An antibody Fv against a MarR-type helix-turn-helix protein

A protein surface that mixes hydrocarbon with charge poses a double problem: a binder must cover the nonpolar groups without stranding the charged ones away from water. The site studied here, on an HTH marR-type domain-containing protein from the Terrabacteria group, was of this kind. It consisted of a helix bearing aromatic and aliphatic side chains among lysines and glutamates, together with neighbouring loops and part of another helix.

The target sequence was: MMLEEEMLRSYINMSANIKENRLLSDLSFNEIMVMNLIVEEEMSFKELQNRLNILKSQLNRIINDLKNKSLIETYIPLDDKRKLMIKKGSNIALYFKEHEKMLKLMSLVKKELGENDFKKLIELLNKTTSVIKGVEND

The starting Fv was: VH: EVKLQESGPSLVKPSQTLSLTCSVTGDDISLHLSSWIRQFPGNRLEYMGFVFFFDFQDYNPSLKSRISITRDTSKNQYYLDLNSVTTEDTAVYYCANDANLYWGQGTTVTVSS VL: DIELTQSPATLSVTPGNSVSISCRASQSLVGSKGNNKVFWYQQKSHESPRLLIKYGHELESGIPSRFSGSGSGTDFTLSINSVETEDLAVYFCQQEKASPWTFGGGTKLEIK

Residues are numbered sequentially along each chain, without an antibody numbering scheme, and binder residues are labelled heavy or light. Every structure, and every gain, loss or tie, was a computational estimate rather than a measurement. Each round altered the template, the best design up to that point, and was compared with it.

The first round combined heavy D98Q with light W101F, and predicted binding was impaired. Heavy D98 had formed a salt bridge with target K104 while lying near the like charge of target E100, and light W101 had rested against target A93. The variant could not be placed on the target with confidence, so its contacts were unknown. Removing a charge or shrinking a ring could each have been costly, and the starting design remained the template.

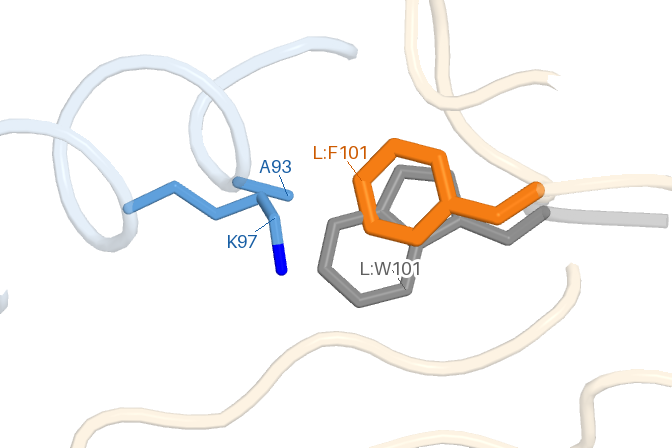
Light W101F near target A93 and K97, with the old side chain gray, the new one orange and the target's residues blue. The close-ups each come from a single predicted structure, whose polar contacts are dashed; the discussion ignores those that don't recur across predictions.

With heavy D58E, the complex was expected to form less readily. The aspartate, in CDR-H2, had only grazed target I92 and A93. Glutamate carries the same charge one methylene farther out, but no reliable model of the complex emerged to explain why this mattered. The replacement was discarded.

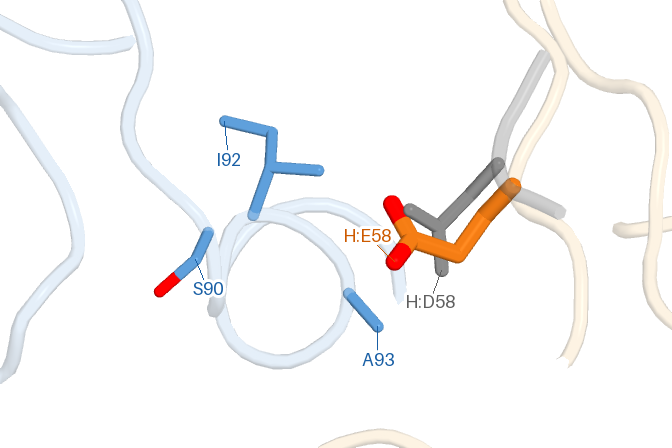
Heavy D58E beside target S90, I92 and A93.

Judged against the template, heavy L31I conferred improved predicted binding. In CDR-H1, leucine had made only glancing contact with target E100, L103 and S107, whereas isoleucine packed against L103 and K104. Elsewhere, heavy F56 left target K88 and I92 and took over the contact with V39 from heavy F53. Because the two side chains are isomers, the gain was probably one of shape, with branching nearer the backbone fitting this part of the helix better. The variant became the template.

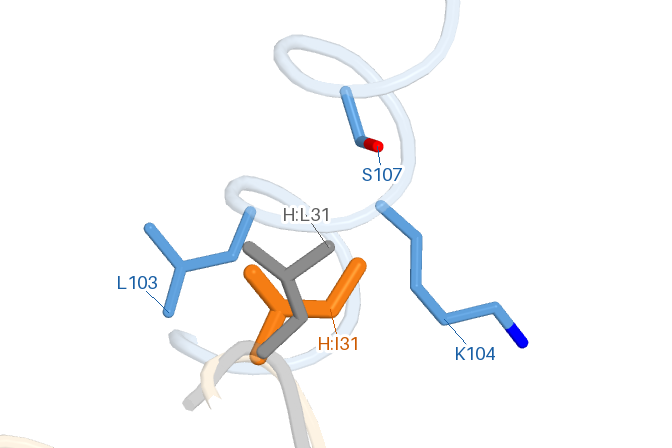
Heavy L31I with target L103, K104 and S107.

The computed outcome of light K37Y was an improvement. The CDR-L1 lysine had formed a salt bridge with target D26. Tyrosine gave this up and lay against both D26 and L94, while light S32 gained a hydrogen bond to D26. An exposed ion pair is often worth little in water, and a ring covering nonpolar surface may have been worth more, especially as the aspartate still had a polar partner. Tyrosine was carried forward.

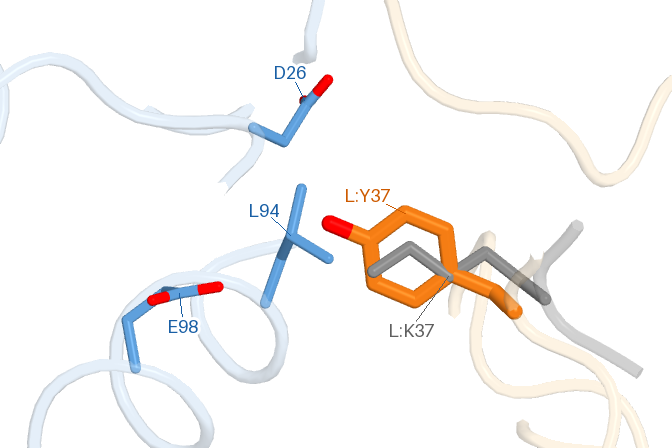
Light K37Y among target D26, L94 and E98.

Light E96Q was predicted to engage the target less well than the template did. The CDR-L3 glutamate had formed a salt bridge with target K97. Glutamine still touched that lysine and hydrogen-bonded to it, but heavy L33 lost its packing on the same lysine, and light S99 lost a hydrogen bond to target N91. Since the two side chains are nearly the same size, this salt bridge appeared to depend for its value on the full charge, and may have steadied nearby contacts. Glutamate stayed.

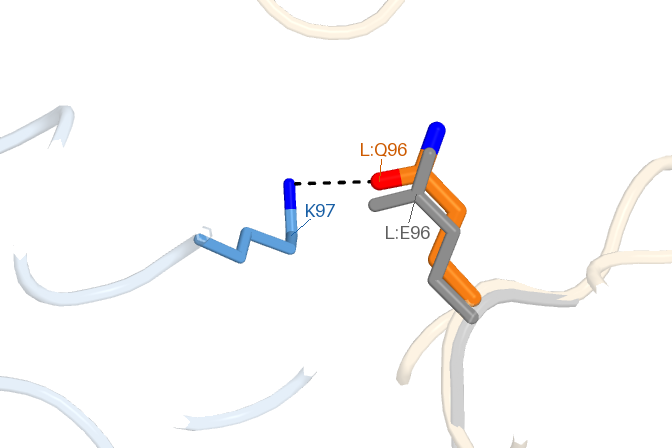
Light E96Q facing target K97.

In the next round, the heavy F52M variant was impaired in modelled binding. The CDR-H2 phenylalanine had lain against target F96, H99, E100 and L103, and methionine held only F96 and E100. Heavy F53 picked up L103, but heavy L33 no longer packed on E100. A flexible thioether, though hydrophobic, seemed a poor substitute for a flat ring spanning two turns of helix. The template was unchanged.

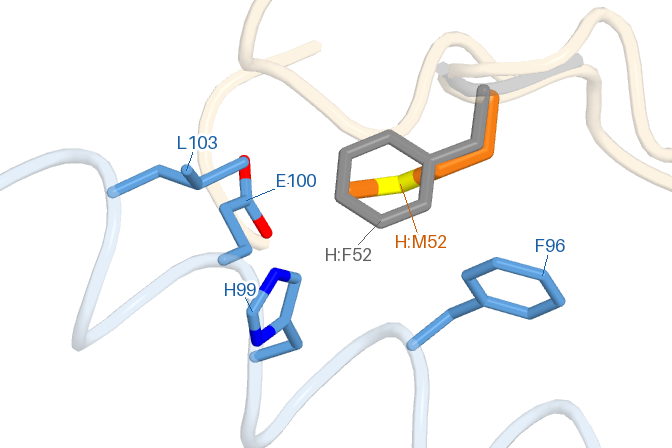
Heavy F52M against target F96, H99, E100 and L103.

After light K33R, the complex was predicted to form about as readily as before. Lysine had by now only brushed the target loop at L24, S25 and D26. Arginine packed against S25, D26 and S28, and its backbone hydrogen-bonded to D26. The added contacts may only have offset the cost of ordering a long side chain, and the replacement was not adopted.

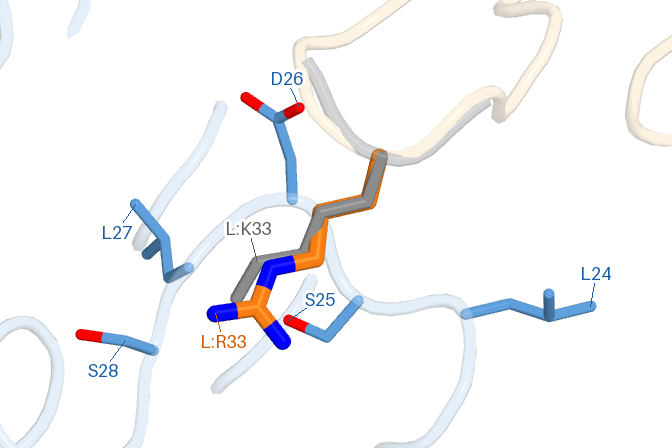
Light K33R along the target loop from L24 to S28.

Relative to the template, heavy F56H together with heavy A99S conferred better computed binding. Histidine in CDR-H2 kept the phenylalanine's contacts with target V39 and F96, though not with E40. In CDR-H3, alanine had scarcely reached target K97 and E100, whereas serine hydrogen-bonded to E100. Both replacements put polar groups near acidic residues, a plausible advantage, but neither was tried alone and the credit could not be divided. Both entered the template.

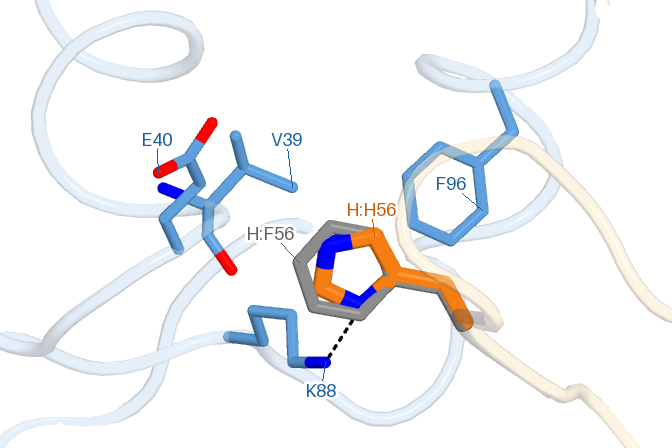
Heavy F56H with target V39, E40, K88 and F96.

The predicted result of heavy S99Q was essentially no change. Glutamine gave up the serine's hydrogen bond to target E100, made one to the backbone of target K97, and packed against K97 and K101. One polar attachment had apparently been exchanged for another of similar worth. Serine was retained.

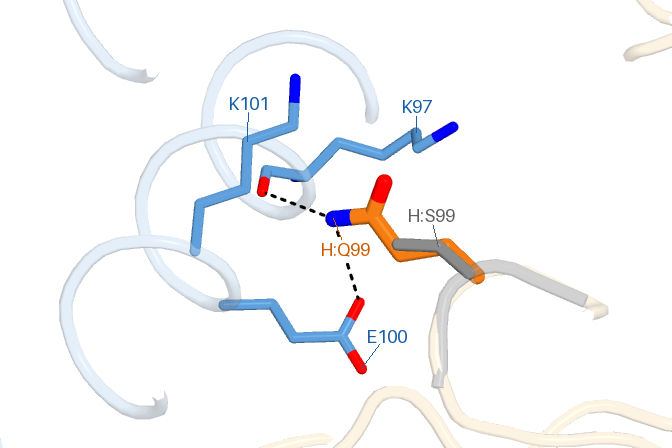
Heavy S99Q near target K97, E100 and K101.

Light V30L with light K33R was likely, by computation, to bind about as well as the template. Neither valine nor leucine made lasting contact with the target. Arginine again settled against target S25 and D26, which lysine had only skimmed, and light S32 gained a hydrogen bond to the D26 backbone. As before, closer contact with this loop through arginine brought no evident benefit, and neither replacement was kept.

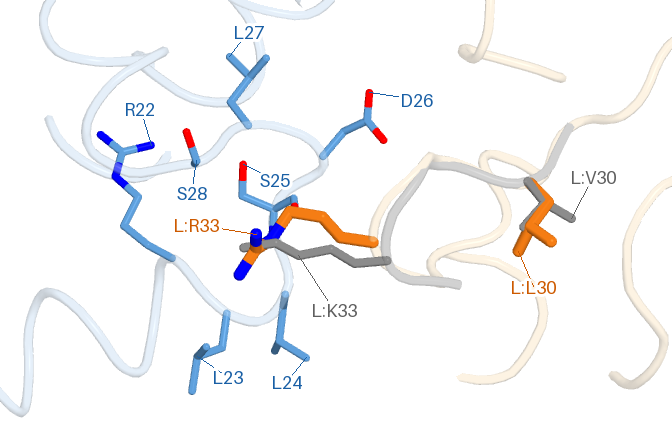
Light K33R and light V30L beside target residues R22 to S28.

For the heavy S99Y variant, predicted binding was impaired. Tyrosine lost the hydrogen bond to target E100, yet bonded to the backbone of target K97 and K101 and packed against all three residues. The contacts alone did not explain the loss. Since serine and glutamine were both tolerated, a bulky, rigid ring may have crowded the charged side chains or screened them from water. Serine again stayed.

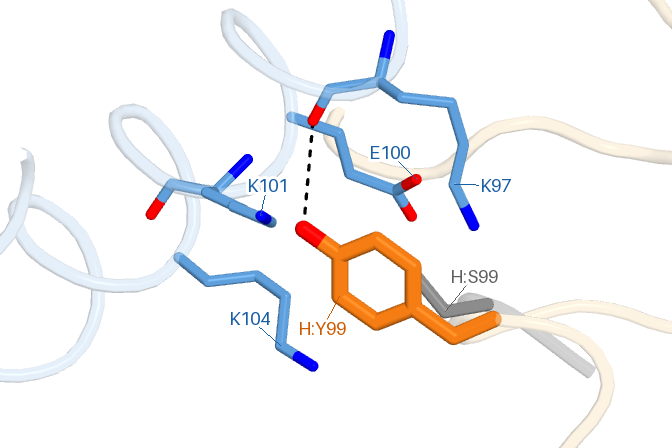
Heavy S99Y among target K97, E100, K101 and K104.

With heavy H32I, the complex was expected to form about as readily. The CDR-H1 histidine had hydrogen-bonded to target E100 and packed against K104. Isoleucine only grazed E100, and heavy S99 lost its bond to that glutamate as well. These hydrogen bonds may have contributed little net energy, since water competes well for a carboxylate. With no gain, the template kept histidine.

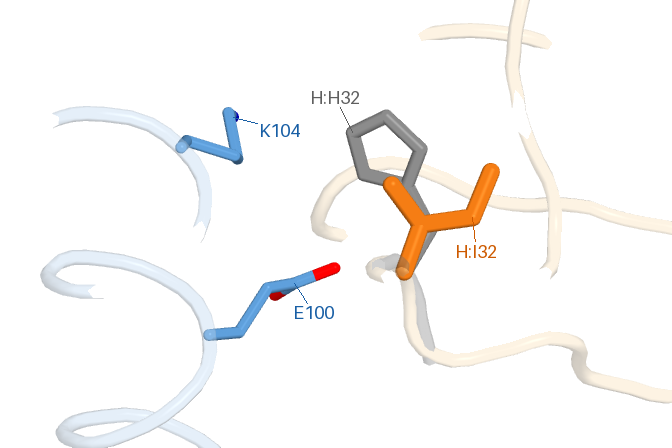
Heavy H32I next to target E100 and K104.

Measured by the model against the template, heavy F54S conferred improved binding. The CDR-H2 phenylalanine had pressed against target E40. Serine hardly reached it, and heavy H56 gained a hydrogen bond to that glutamate. A nonpolar ring offers a carboxylate little in return for displaced water, so its removal probably freed E40 for a more suitable partner. The serine variant became the template.

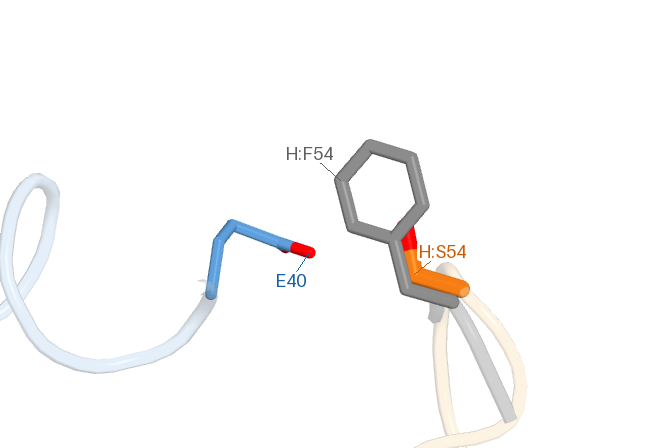
Heavy F54S near target E40.

The computed outcome of heavy F52Y with light K97Y was no appreciable change. Heavy Y52 preserved the packing against target F96, H99, E100 and L103, and added hydrogen bonds to H99 and the E100 backbone. Light Y97 kept the bond to target N91, which ran through the binder's backbone and so needed no particular side chain. Light N35 also gained a bond to target D26. Both replacements seemed tolerated, although opposing effects could have cancelled, and neither was adopted.

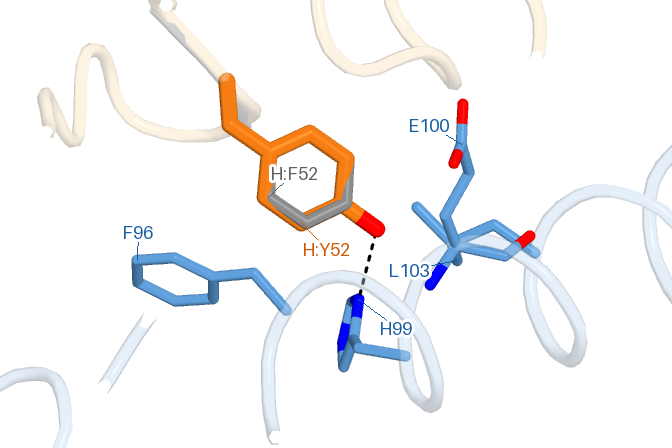
Heavy F52Y against target F96, H99, E100 and L103.

Heavy I31L with heavy F50N was predicted to bind far worse than the template. The restored leucine only brushed target E100, K104 and S107, losing the isoleucine's hold on L103 and K104. Asparagine made no stable contact where the CDR-H2 phenylalanine had covered target A93 and F96. Heavy F52 shifted onto A93 and left H99, E100 and L103, while heavy F53 took up L103. Leucine had already fared worse than isoleucine, and the lost ring probably deepened the damage, although heavy F50N was never tried alone. Both were rejected.

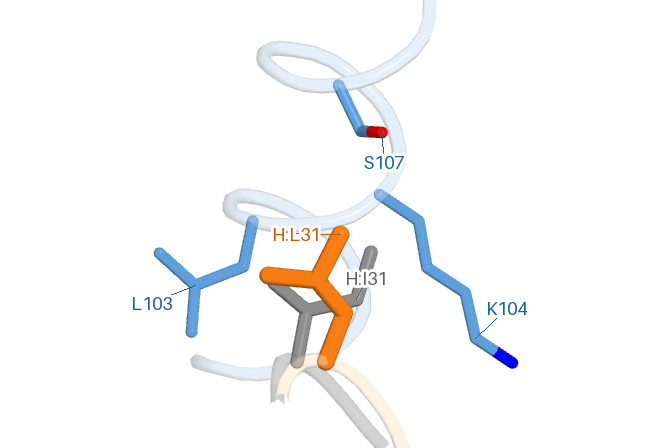
Heavy I31L with target L103, K104 and S107.

The best design overall carried heavy L31I, F54S, F56H and A99S, with light K37Y. Its predicted binding was far better than that of the start, and its interface was modelled with confidence.

Its sequence was: VH: EVKLQESGPSLVKPSQTLSLTCSVTGDDISIHLSSWIRQFPGNRLEYMGFVFFSDHQDYNPSLKSRISITRDTSKNQYYLDLNSVTTEDTAVYYCANDSNLYWGQGTTVTVSS VL: DIELTQSPATLSVTPGNSVSISCRASQSLVGSKGNNYVFWYQQKSHESPRLLIKYGHELESGIPSRFSGSGSGTDFTLSINSVETEDLAVYFCQQEKASPWTFGGGTKLEIK

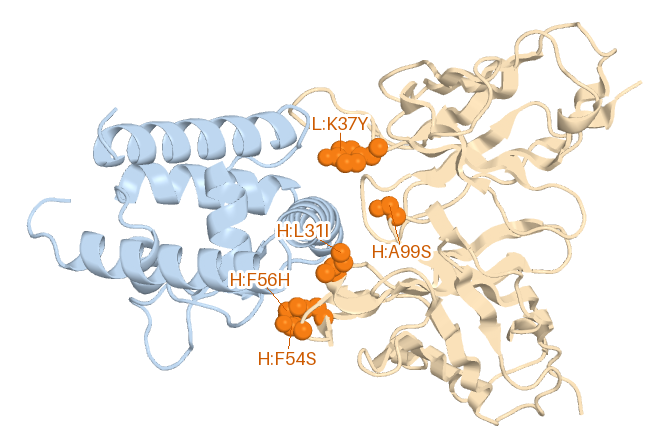
The final complex, with the target pale blue, the binder pale orange and side chains differing from the start as orange spheres.

The predictions favored a binder that covered the target helix from A93 to K104 with well-fitted nonpolar groups. Aromatic rings at heavy 50, 52 and 53 surrounded target F96, isoleucine at heavy 31 met L103 and K104, and tyrosine at light 37 bridged D26 and L94. Around this core, they favored a negative charge at light 96 for target K97, a small polar residue at heavy 54 with histidine at heavy 56 for E40, and serine or glutamine at heavy 99. Heavy D98 and light W101 were best left in place, although they had been tested only together, while heavy 32 and light 30 and 33 tolerated the replacements tried.

The predictions disfavored giving up the central rings, neutralizing light E96, lengthening heavy D58, and placing a bulky ring at heavy 54 or 99 against charged residues. On this surface, additional contacts did not reliably improve predicted binding, and the fit of each side chain to its surroundings appeared to matter more.